# Shaping a nanobody against a streptococcal immunity protein

The target, an Immunity protein 40 domain-containing protein from Streptococcus: MNSTYINILDKGINLSEIGIHNYAYSWECIGEILDEIKSSKLIILGGDVYISDDAELILTLDNWYYNLKKSPLDYSQSLDRAREYIYNYIEQNDRDCYFSFVLESF

The starting nanobody: EVQLVESGGRLVRTGGSLRLSCAASGSTSSIITSGWFRQAPGKEREVVALIRFSGGRTWHADFVKGRFTISRDNAKNTVYLQMNSLKPEDTAVYYCAAASVQPMEPYWGQGTQVTVSS

Predicted complex (target, then binder):
């Protein structure tokens, strides 16, 4: 399986300025992003949380991961794990949060 | 292959000050962010302060704003936490953490104990 780094729905902020080859998505659009990941049949291996301060992103070192079962259920289970983590994080944190994803394609 | 070693934790009185150090060794050129976290007995680990190496941007949790300051000495590969106006509720083990281009796999130190007495 290969990790995939794409700009989902062209809504990601490019992280290359801080040395990361990936994109981060605002909490405000995260539902749309997760729906597109589902439609694209991608597995979410995990992701990282960023906060915005003075319009600049800072990696928080908060993250989640999903342990591959090597099963067709990995699509739905990895999505459920990501959704649970992200919405819980948003509820518990009064910050302008962004989330990146480590994606696996077929 | 980054090793992080915290130092500077000790017993101090309420209102006192303390500076923690986090020395990094190994493949340190790949580090893009570092931070200080703390964990008090029976509580979950919580972020205290973060520093982004590109541009030197810092962030501090609301519960330490105005009292704690994170900083970095690039030449020494060392990140500091200056802690002023200490309170008993600041008592915790303080951990240094750093991330490279694979941020899901941060490096952690073993921690340094800070105890603030009345």
């Amino acid at each position: 399986m290969n990790s995939t780094y794409i700009n989902i729905l062209d809504k990601g902020i490019n992280l290359s300025e801080i040395g990361i080859h990936n994109y981060a998505y605002s909490w405000e659009c995260i539902g749309e992003i997760l729906d597109e990941i589902k439609s694209s049949k991608l597995i979410i291996l995990g992701g990282d949380v960023y906060i915005s301060d003075d319009a600049e992103l800072i990696l928080t070192l908060d993250n989640w991961y999903y342990n591959l079962k090597k099963s067709p259920l990995d699509y739905s289970q990895s999505l459920d794990r990501a959704r649970e983590y992200i919405y819980n994080y948003i509820e518990q944190n009064d910050r302008d949060c962004y989330f990146s994803f480590v994606l696996e394609s077929f | 292959e980054v090793q992080l070693v915290e130092s500077g934790g000790r017993l101090v009185r309420t209102g006192g000050s303390l500076r923690l150090s986090c020395a990094a060794s190994g493949s340190t050129s790949s580090i893009i962010t570092s931070g200080w976290f703390r964990q008090a007995p029976g509580k979950e680990r919580e972020v205290v302060a973060l520093i982004r190496f590109s541009g030197g941007r810092t962030w501090h949790a609301d519960f330490v704003k105005g009292r704690f300051t994170i900083s970095r000495d690039n030449a020494k590969n060392t990140v500091y936490l200056q802690m002023n106006s200490l309170k008993p509720e600041d008592t915790a083990v303080y951990y240094c953490a750093a991330a490279s281009v694979q941020p899901m796999e941060p490096y952690w130190g073993q921690g340094t104990q800070v105890t603030v007495s009345s």

The target site combines hydrophobic residues (Ile18, Ile20, Ile58, Leu59, Leu61), an acidic cluster (Asp53, Asp54, Glu56) and a strand carrying Gly46, Gly47 and Asp48. Nothing here is measured: all structures and effects on binding are a model's predictions.

Each candidate is compared with the template, the best design so far. Swaps lie in the nanobody's binding loops (CDRs), and the residues they touch belong to the target.

## Around target Leu61 and Asp48

What follows from swapping Ala97 to Asp and Met104 to Leu? Ala97 grazes Leu61, while Met104 covers Gly46, Gly47, Asp48, Tyr65 and Val102, its backbone hydrogen-bonding to Asp48. The modelled interface deteriorates sharply, leaving no reliable pose. A charge beside Leu61 or a poorer fit at 104 could be responsible.

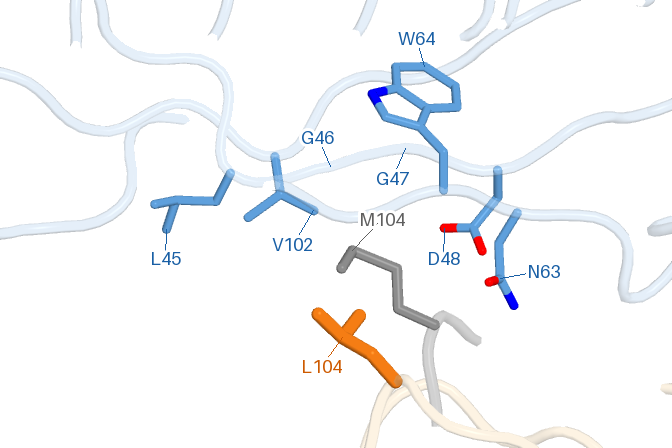
Met104 (gray) to Leu (orange), overlaid on the template's pose, with target Gly46, Gly47 and Asp48 in blue. Dashes in these pictures mark polar contacts in a single prediction; the text goes by what most predictions agree on, which may be fewer bonds.

How do Thr33 to Val and Thr58 to Asn fare? Thr33 rests on Leu59 and Leu61, and Thr58 brushes Asp53 and Ile58. The pair is predicted to be strongly deleterious. The nanobody cannot be placed with confidence, so contacts offer no explanation.

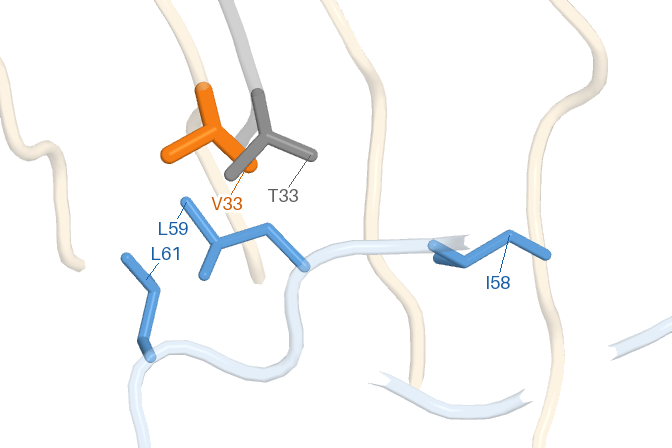
Thr33 to Val beside target Ile58, Leu59 and Leu61.

What about Ala99 to Gly with Pro106 to His? Ala99 sits against Leu61, and Pro106 lightly touches Leu61 and Asn63. The modelled interface improves greatly, and this candidate becomes the template. His106 hydrogen-bonds to Asp48 and the Leu61 backbone and lies against Leu61, Asp62 and Asn63, while Gly99 only skims Leu59 and Leu61. Histidine's polar ring probably suits this polar edge, though glycine may also help the loop settle.

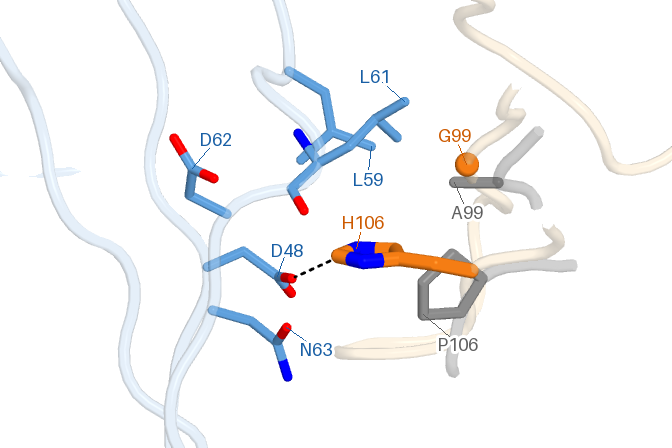
Pro106 to His and Ala99 to Gly near target Asp48, Leu61 and Asn63.

What happens with Ala97 to Phe and Ala98 to Tyr, where both alanines just reach Leu61? The swaps are predicted to be highly deleterious, and no dependable pose emerges. Two large rings may crowd the base of CDR3.

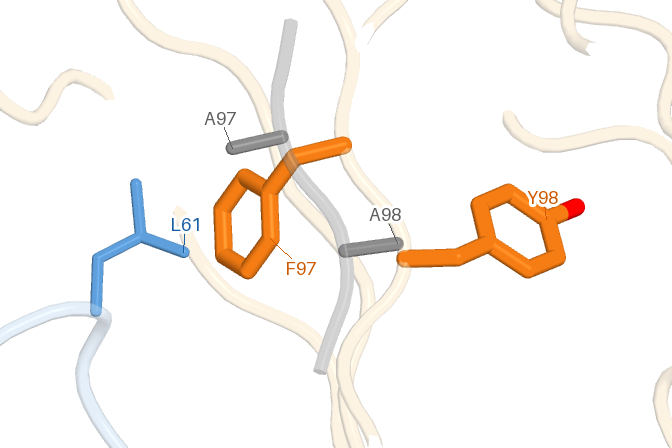
Ala97 to Phe and Ala98 to Tyr beside target Leu61.

How does the template respond to Ser54 to Met and Pro103 to Ile? Ser54 grazes Glu17, and Pro103 leans on Val102. The modelled interface deteriorates. Met54 finds no steady partner, although Ile103 reaches Ile20 as well as Val102. Losing proline's rigidity may cost more than the added contact returns.

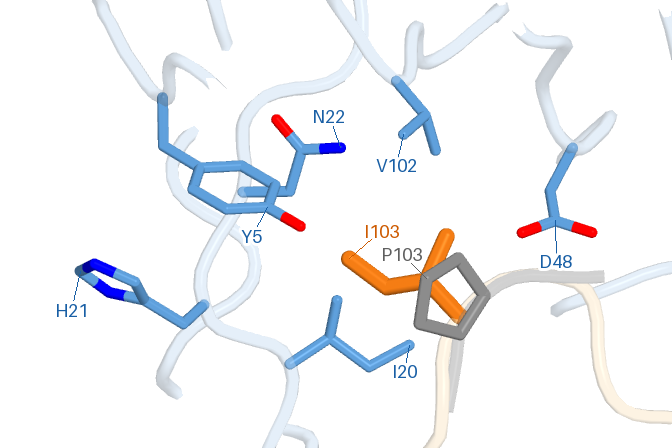
Pro103 to Ile near target Ile20 and Val102.

What comes of Ile32 to Thr and Met104 to Val? Ile32 contacts Ile20 and Leu59; Met104 spans Gly46, Gly47, Asn63, Tyr65 and Val102, with its backbone bond to Asp48. The effect is predicted to be severely deleterious, with no trustworthy pose. Both replacements are shorter and plausibly cover less hydrophobic surface.

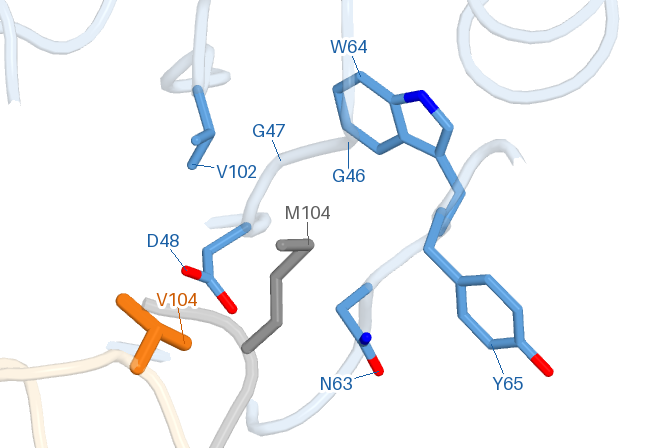
Met104 to Val, overlaid on the template's pose, near target Gly46, Gly47 and Val102.

And Thr33 to Trp with His106 to Lys? Thr33 meets Leu59 and Leu61, while His106 bonds to Asp48 and the Leu61 backbone. The modelled interface deteriorates greatly, and the nanobody's placement becomes uncertain. Tryptophan may be too bulky, and flexible lysine may not reproduce histidine's bonding geometry.

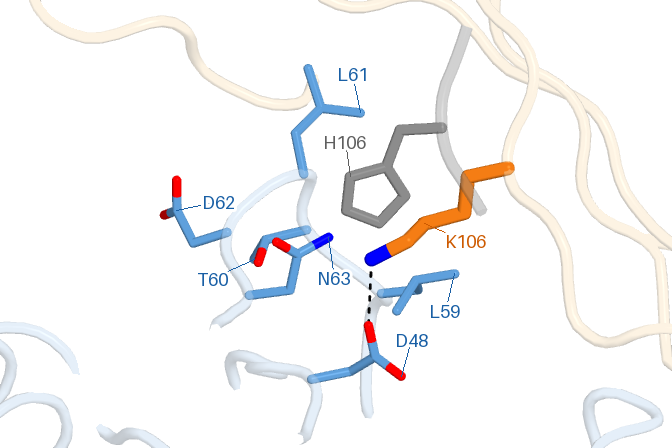
His106 to Lys beside target Asp48, Leu61 and Asp62.

## CDR2 and the target's acidic residues

What do Arg57 to Asn and Ala98 to Phe do? Arg57 forms salt bridges with Asp54 and Glu56 and lies along Ile58; Ala98 brushes Leu61. Together they are predicted to be deleterious. Asn57 scarcely reaches Glu56, and Phe98 gains no hold on Leu61. The likely cost is losing both charge pairing and packing at 57.

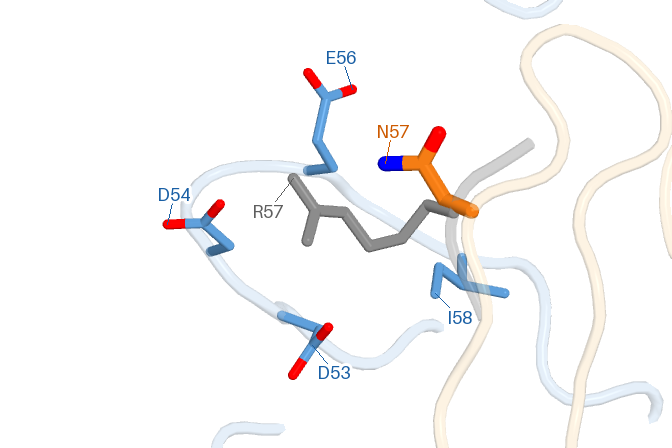
Arg57 to Asn near target Asp54, Glu56 and Ile58.

What if the swaps are Arg57 to Val and Val101 to Ile? Arg57 has those same partners, and Val101 skims Ile18, Gly19 and Ile20. The result is predicted to be roughly neutral, so the template stays. Val57 rests against Glu56 and Ile58, and Ile101 against Gly19. This packing may offset the lost salt bridges.

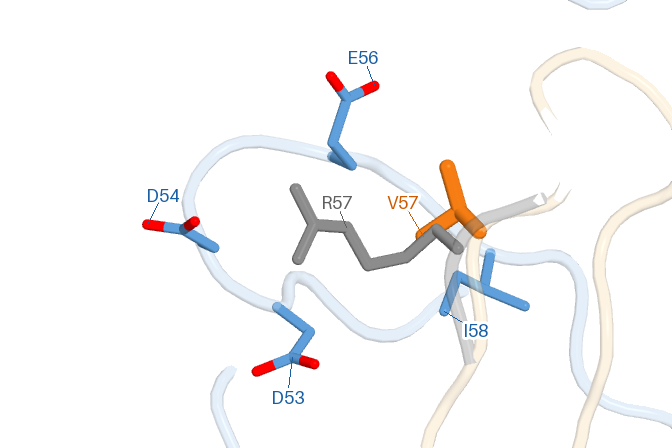
Arg57 to Val near target Glu56 and Ile58.

Where do Arg52 to Tyr and Ser54 to Asn lead? Arg52 pairs with Glu17, contacts Ile18 and Ile58 and hydrogen-bonds to the Leu57 backbone; Ser54 grazes Glu17. The modelled interface deteriorates markedly. Tyr52 keeps only Ile58, and Asn54 has no lasting contact. An uncharged ring seems unable to replace arginine's polar network.

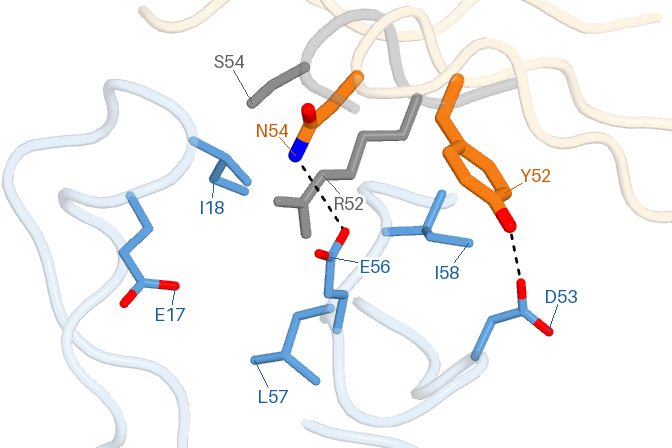
Arg52 to Tyr and Ser54 to Asn near target Glu17, Leu57 and Ile58.

How does Arg52 to Tyr behave alongside Gly35 to Phe? Arg52 starts from the same network, and Gly35 hardly touches Leu61. This pairing is predicted to be strongly deleterious. The pose shifts: Phe35 meets Leu59 and Leu61, while Tyr52 contacts Ile18 and bonds to the Leu57 and Leu59 backbones. The Glu17 salt bridge disappears and nanobody Ile32, Thr33 and Leu50 lose packing, suggesting that the rings disturb the wider fit.

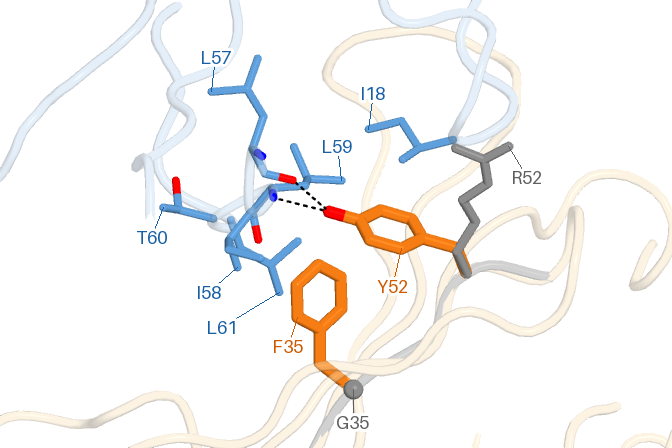
Arg52 to Tyr and Gly35 to Phe, with the template overlaid on the candidate's pose, near target Leu57, Leu59 and Leu61.

## Around target Ile18, Gly47 and Glu56

What is the effect of Ser54 to Val with Met104 to Phe? Ser54 brushes Glu17, and Met104 covers the Gly46 and Gly47 patch while bonding to Asp48. The pair is predicted to be beneficial and is carried into the template. Val54 rests on Ile18, and Phe104 on Gly46, Gly47, Asn63 and Val102, although neither it nor nanobody His106 now bonds to Asp48. A flat ring probably suits the backbone that glycines leave exposed, but valine's hydrophobic contact could matter too.

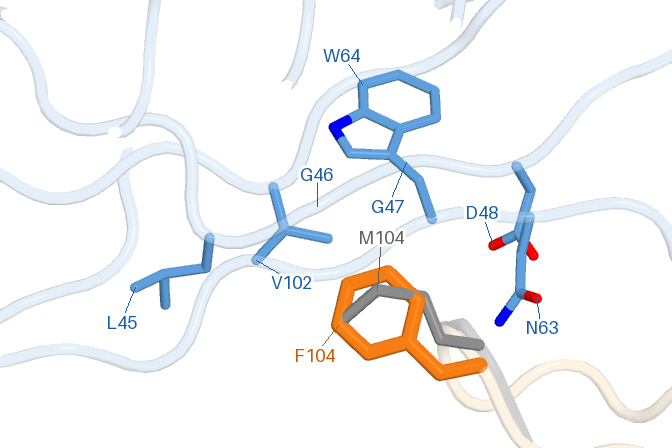
Met104 to Phe near target Gly46, Gly47, Asn63 and Val102.

What about Arg52 to Lys and Arg57 to Gly? Arg52 now forms salt bridges with Glu17 and Glu56, and Arg57 with Asp53, Asp54 and Glu56. The modelled interface deteriorates steeply. Lys52 retains Glu56 and Ile18 but loses Glu17 and the Leu57 backbone bond, and Gly57 makes no stable contact. A lone lysine probably cannot serve such a broad acidic surface.

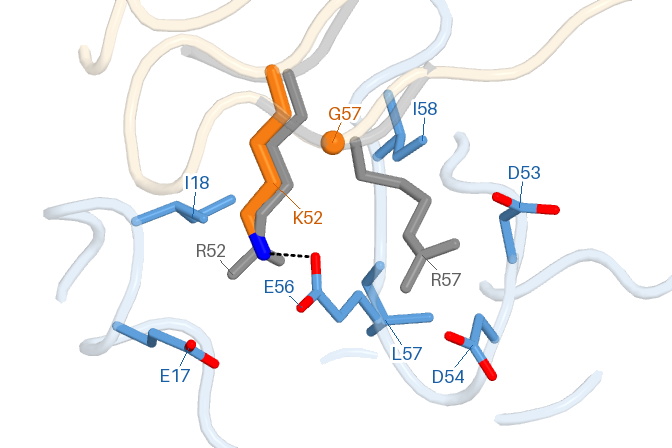
Arg52 to Lys and Arg57 to Gly near target Glu17, Asp53, Asp54 and Glu56.

How do Val101 to Tyr and Phe104 to Ser turn out? Val101 sits on Gly19 and Ile20, and Phe104 covers the glycine patch. They are predicted to be highly deleterious. Tyr101 only grazes its partners, and Ser104 trades the ring's packing for hydrogen bonds to Asp48. Those bonds appear to be a poor substitute for buried surface.

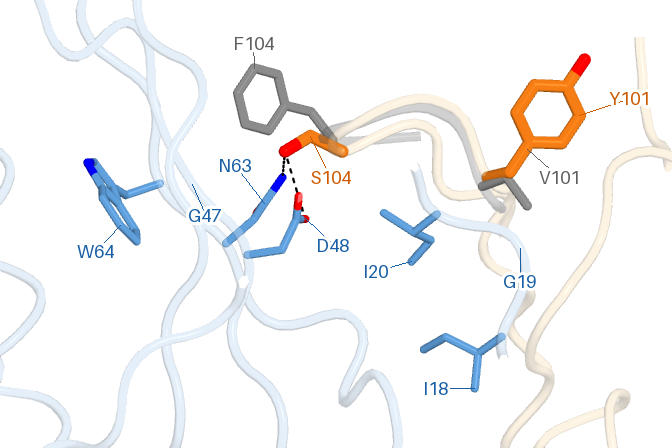
Phe104 to Ser and Val101 to Tyr near target Gly19, Ile20 and Asp48.

## Along target Ile58 to Leu61

What results from Leu50 to Ile and Ala97 to Pro? Leu50 contacts Ile51, Ile58 and Thr60, and Ala97 skims Leu61. The modelled interface deteriorates sharply. Ile50 loses Ile51, Pro97 presses on Leu61, and nanobody Arg52 lets go of Glu17 and Ile58. Other contacts appear, so the cause is unclear; proline may distort the start of CDR3.

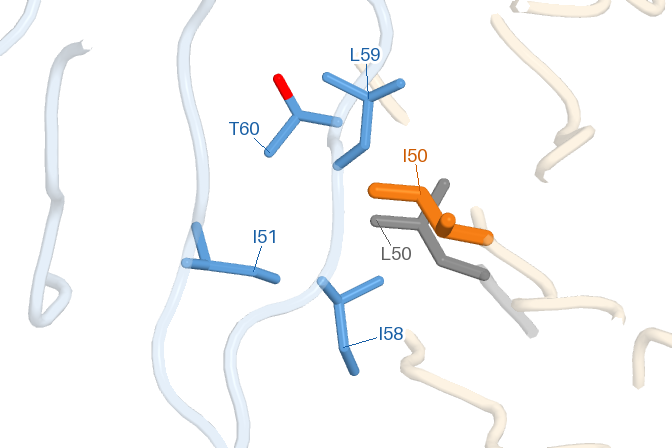
Leu50 to Ile beside target Ile51, Ile58 and Thr60.

And Thr33 to Phe with Ala97 to Tyr, where Thr33 rests on Leu59 and Ala97 brushes Leu61? The combination is predicted to be severely deleterious and yields no credible pose. There may be too little room for aromatic rings here.

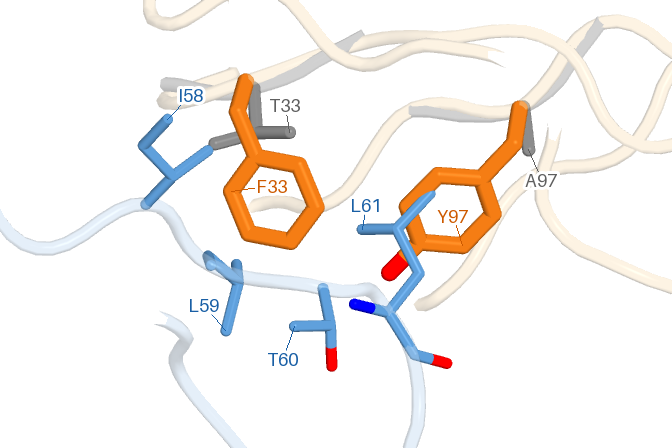
Thr33 to Phe and Ala97 to Tyr, overlaid on the template's pose, near target Leu59 and Leu61.

What do Thr33 to Val and Arg57 to Ile bring? Thr33 touches Leu59, and Arg57 engages the acidic cluster and Ile58. The modelled interface deteriorates. Val33 adds Leu61, but Ile57 keeps only Ile58, and nanobody Ile32 loses Ile18 and Leu59. Lost salt bridges may contribute, though the neutral Val57 candidate suggests they are not the whole explanation.

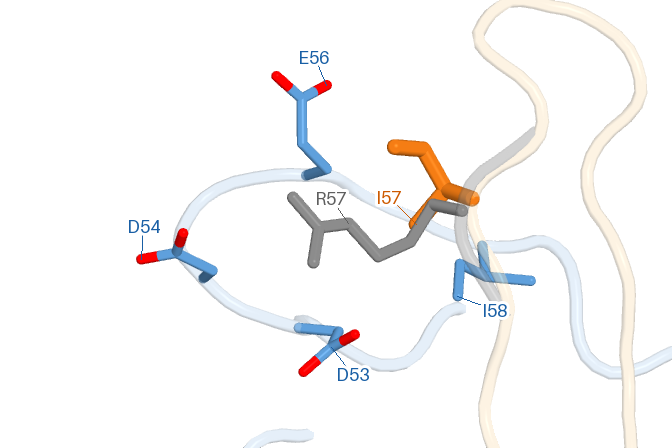
Arg57 to Ile near target Asp53, Asp54, Glu56 and Ile58.

## The whole interface

The best design carries Ser54 to Val, Ala99 to Gly, Met104 to Phe and Pro106 to His: EVQLVESGGRLVRTGGSLRLSCAASGSTSSIITSGWFRQAPGKEREVVALIRFVGGRTWHADFVKGRFTISRDNAKNTVYLQMNSLKPEDTAVYYCAAGSVQPFEHYWGQGTQVTVSS

Its modelled interface improves greatly on the start, and is predicted with moderate confidence.

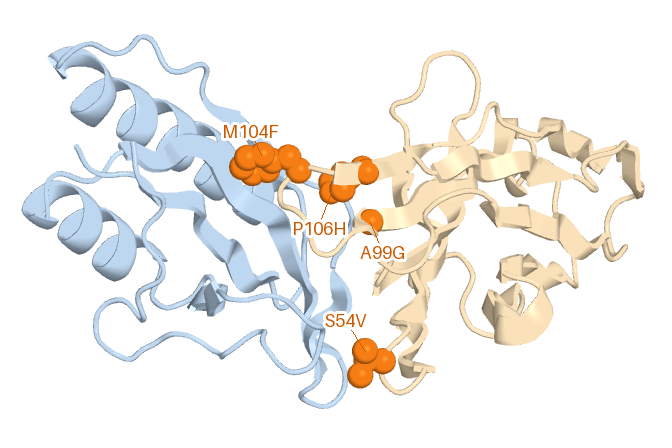
The final complex, with the target pale blue, the nanobody pale orange and its changed side chains as orange spheres.

What does this target want from a binder? Because swaps come in pairs, preferences at single positions are inferences. In CDR3, the predictions favor a broad hydrophobic side chain at 104 over target Gly46 and Gly47, and histidine at 106, together with glycine at 99, beside target Leu61. In CDR2, they favor arginine at 52 for target Glu17, Glu56 and the Leu57 backbone, and a compact hydrophobic residue at 54 for target Ile18. Arginine at 57 suits the acidic cluster, although valine is tolerated in one pairing. Nanobody Ile32, Thr33, Phe37, Leu50, Trp59, Val101 and Pro103 supply the surrounding packing.

The predictions disfavor aromatic rings at 33, 35, 52 and 98, replacing the small alanine at 97, and short or branched aliphatic side chains at 104.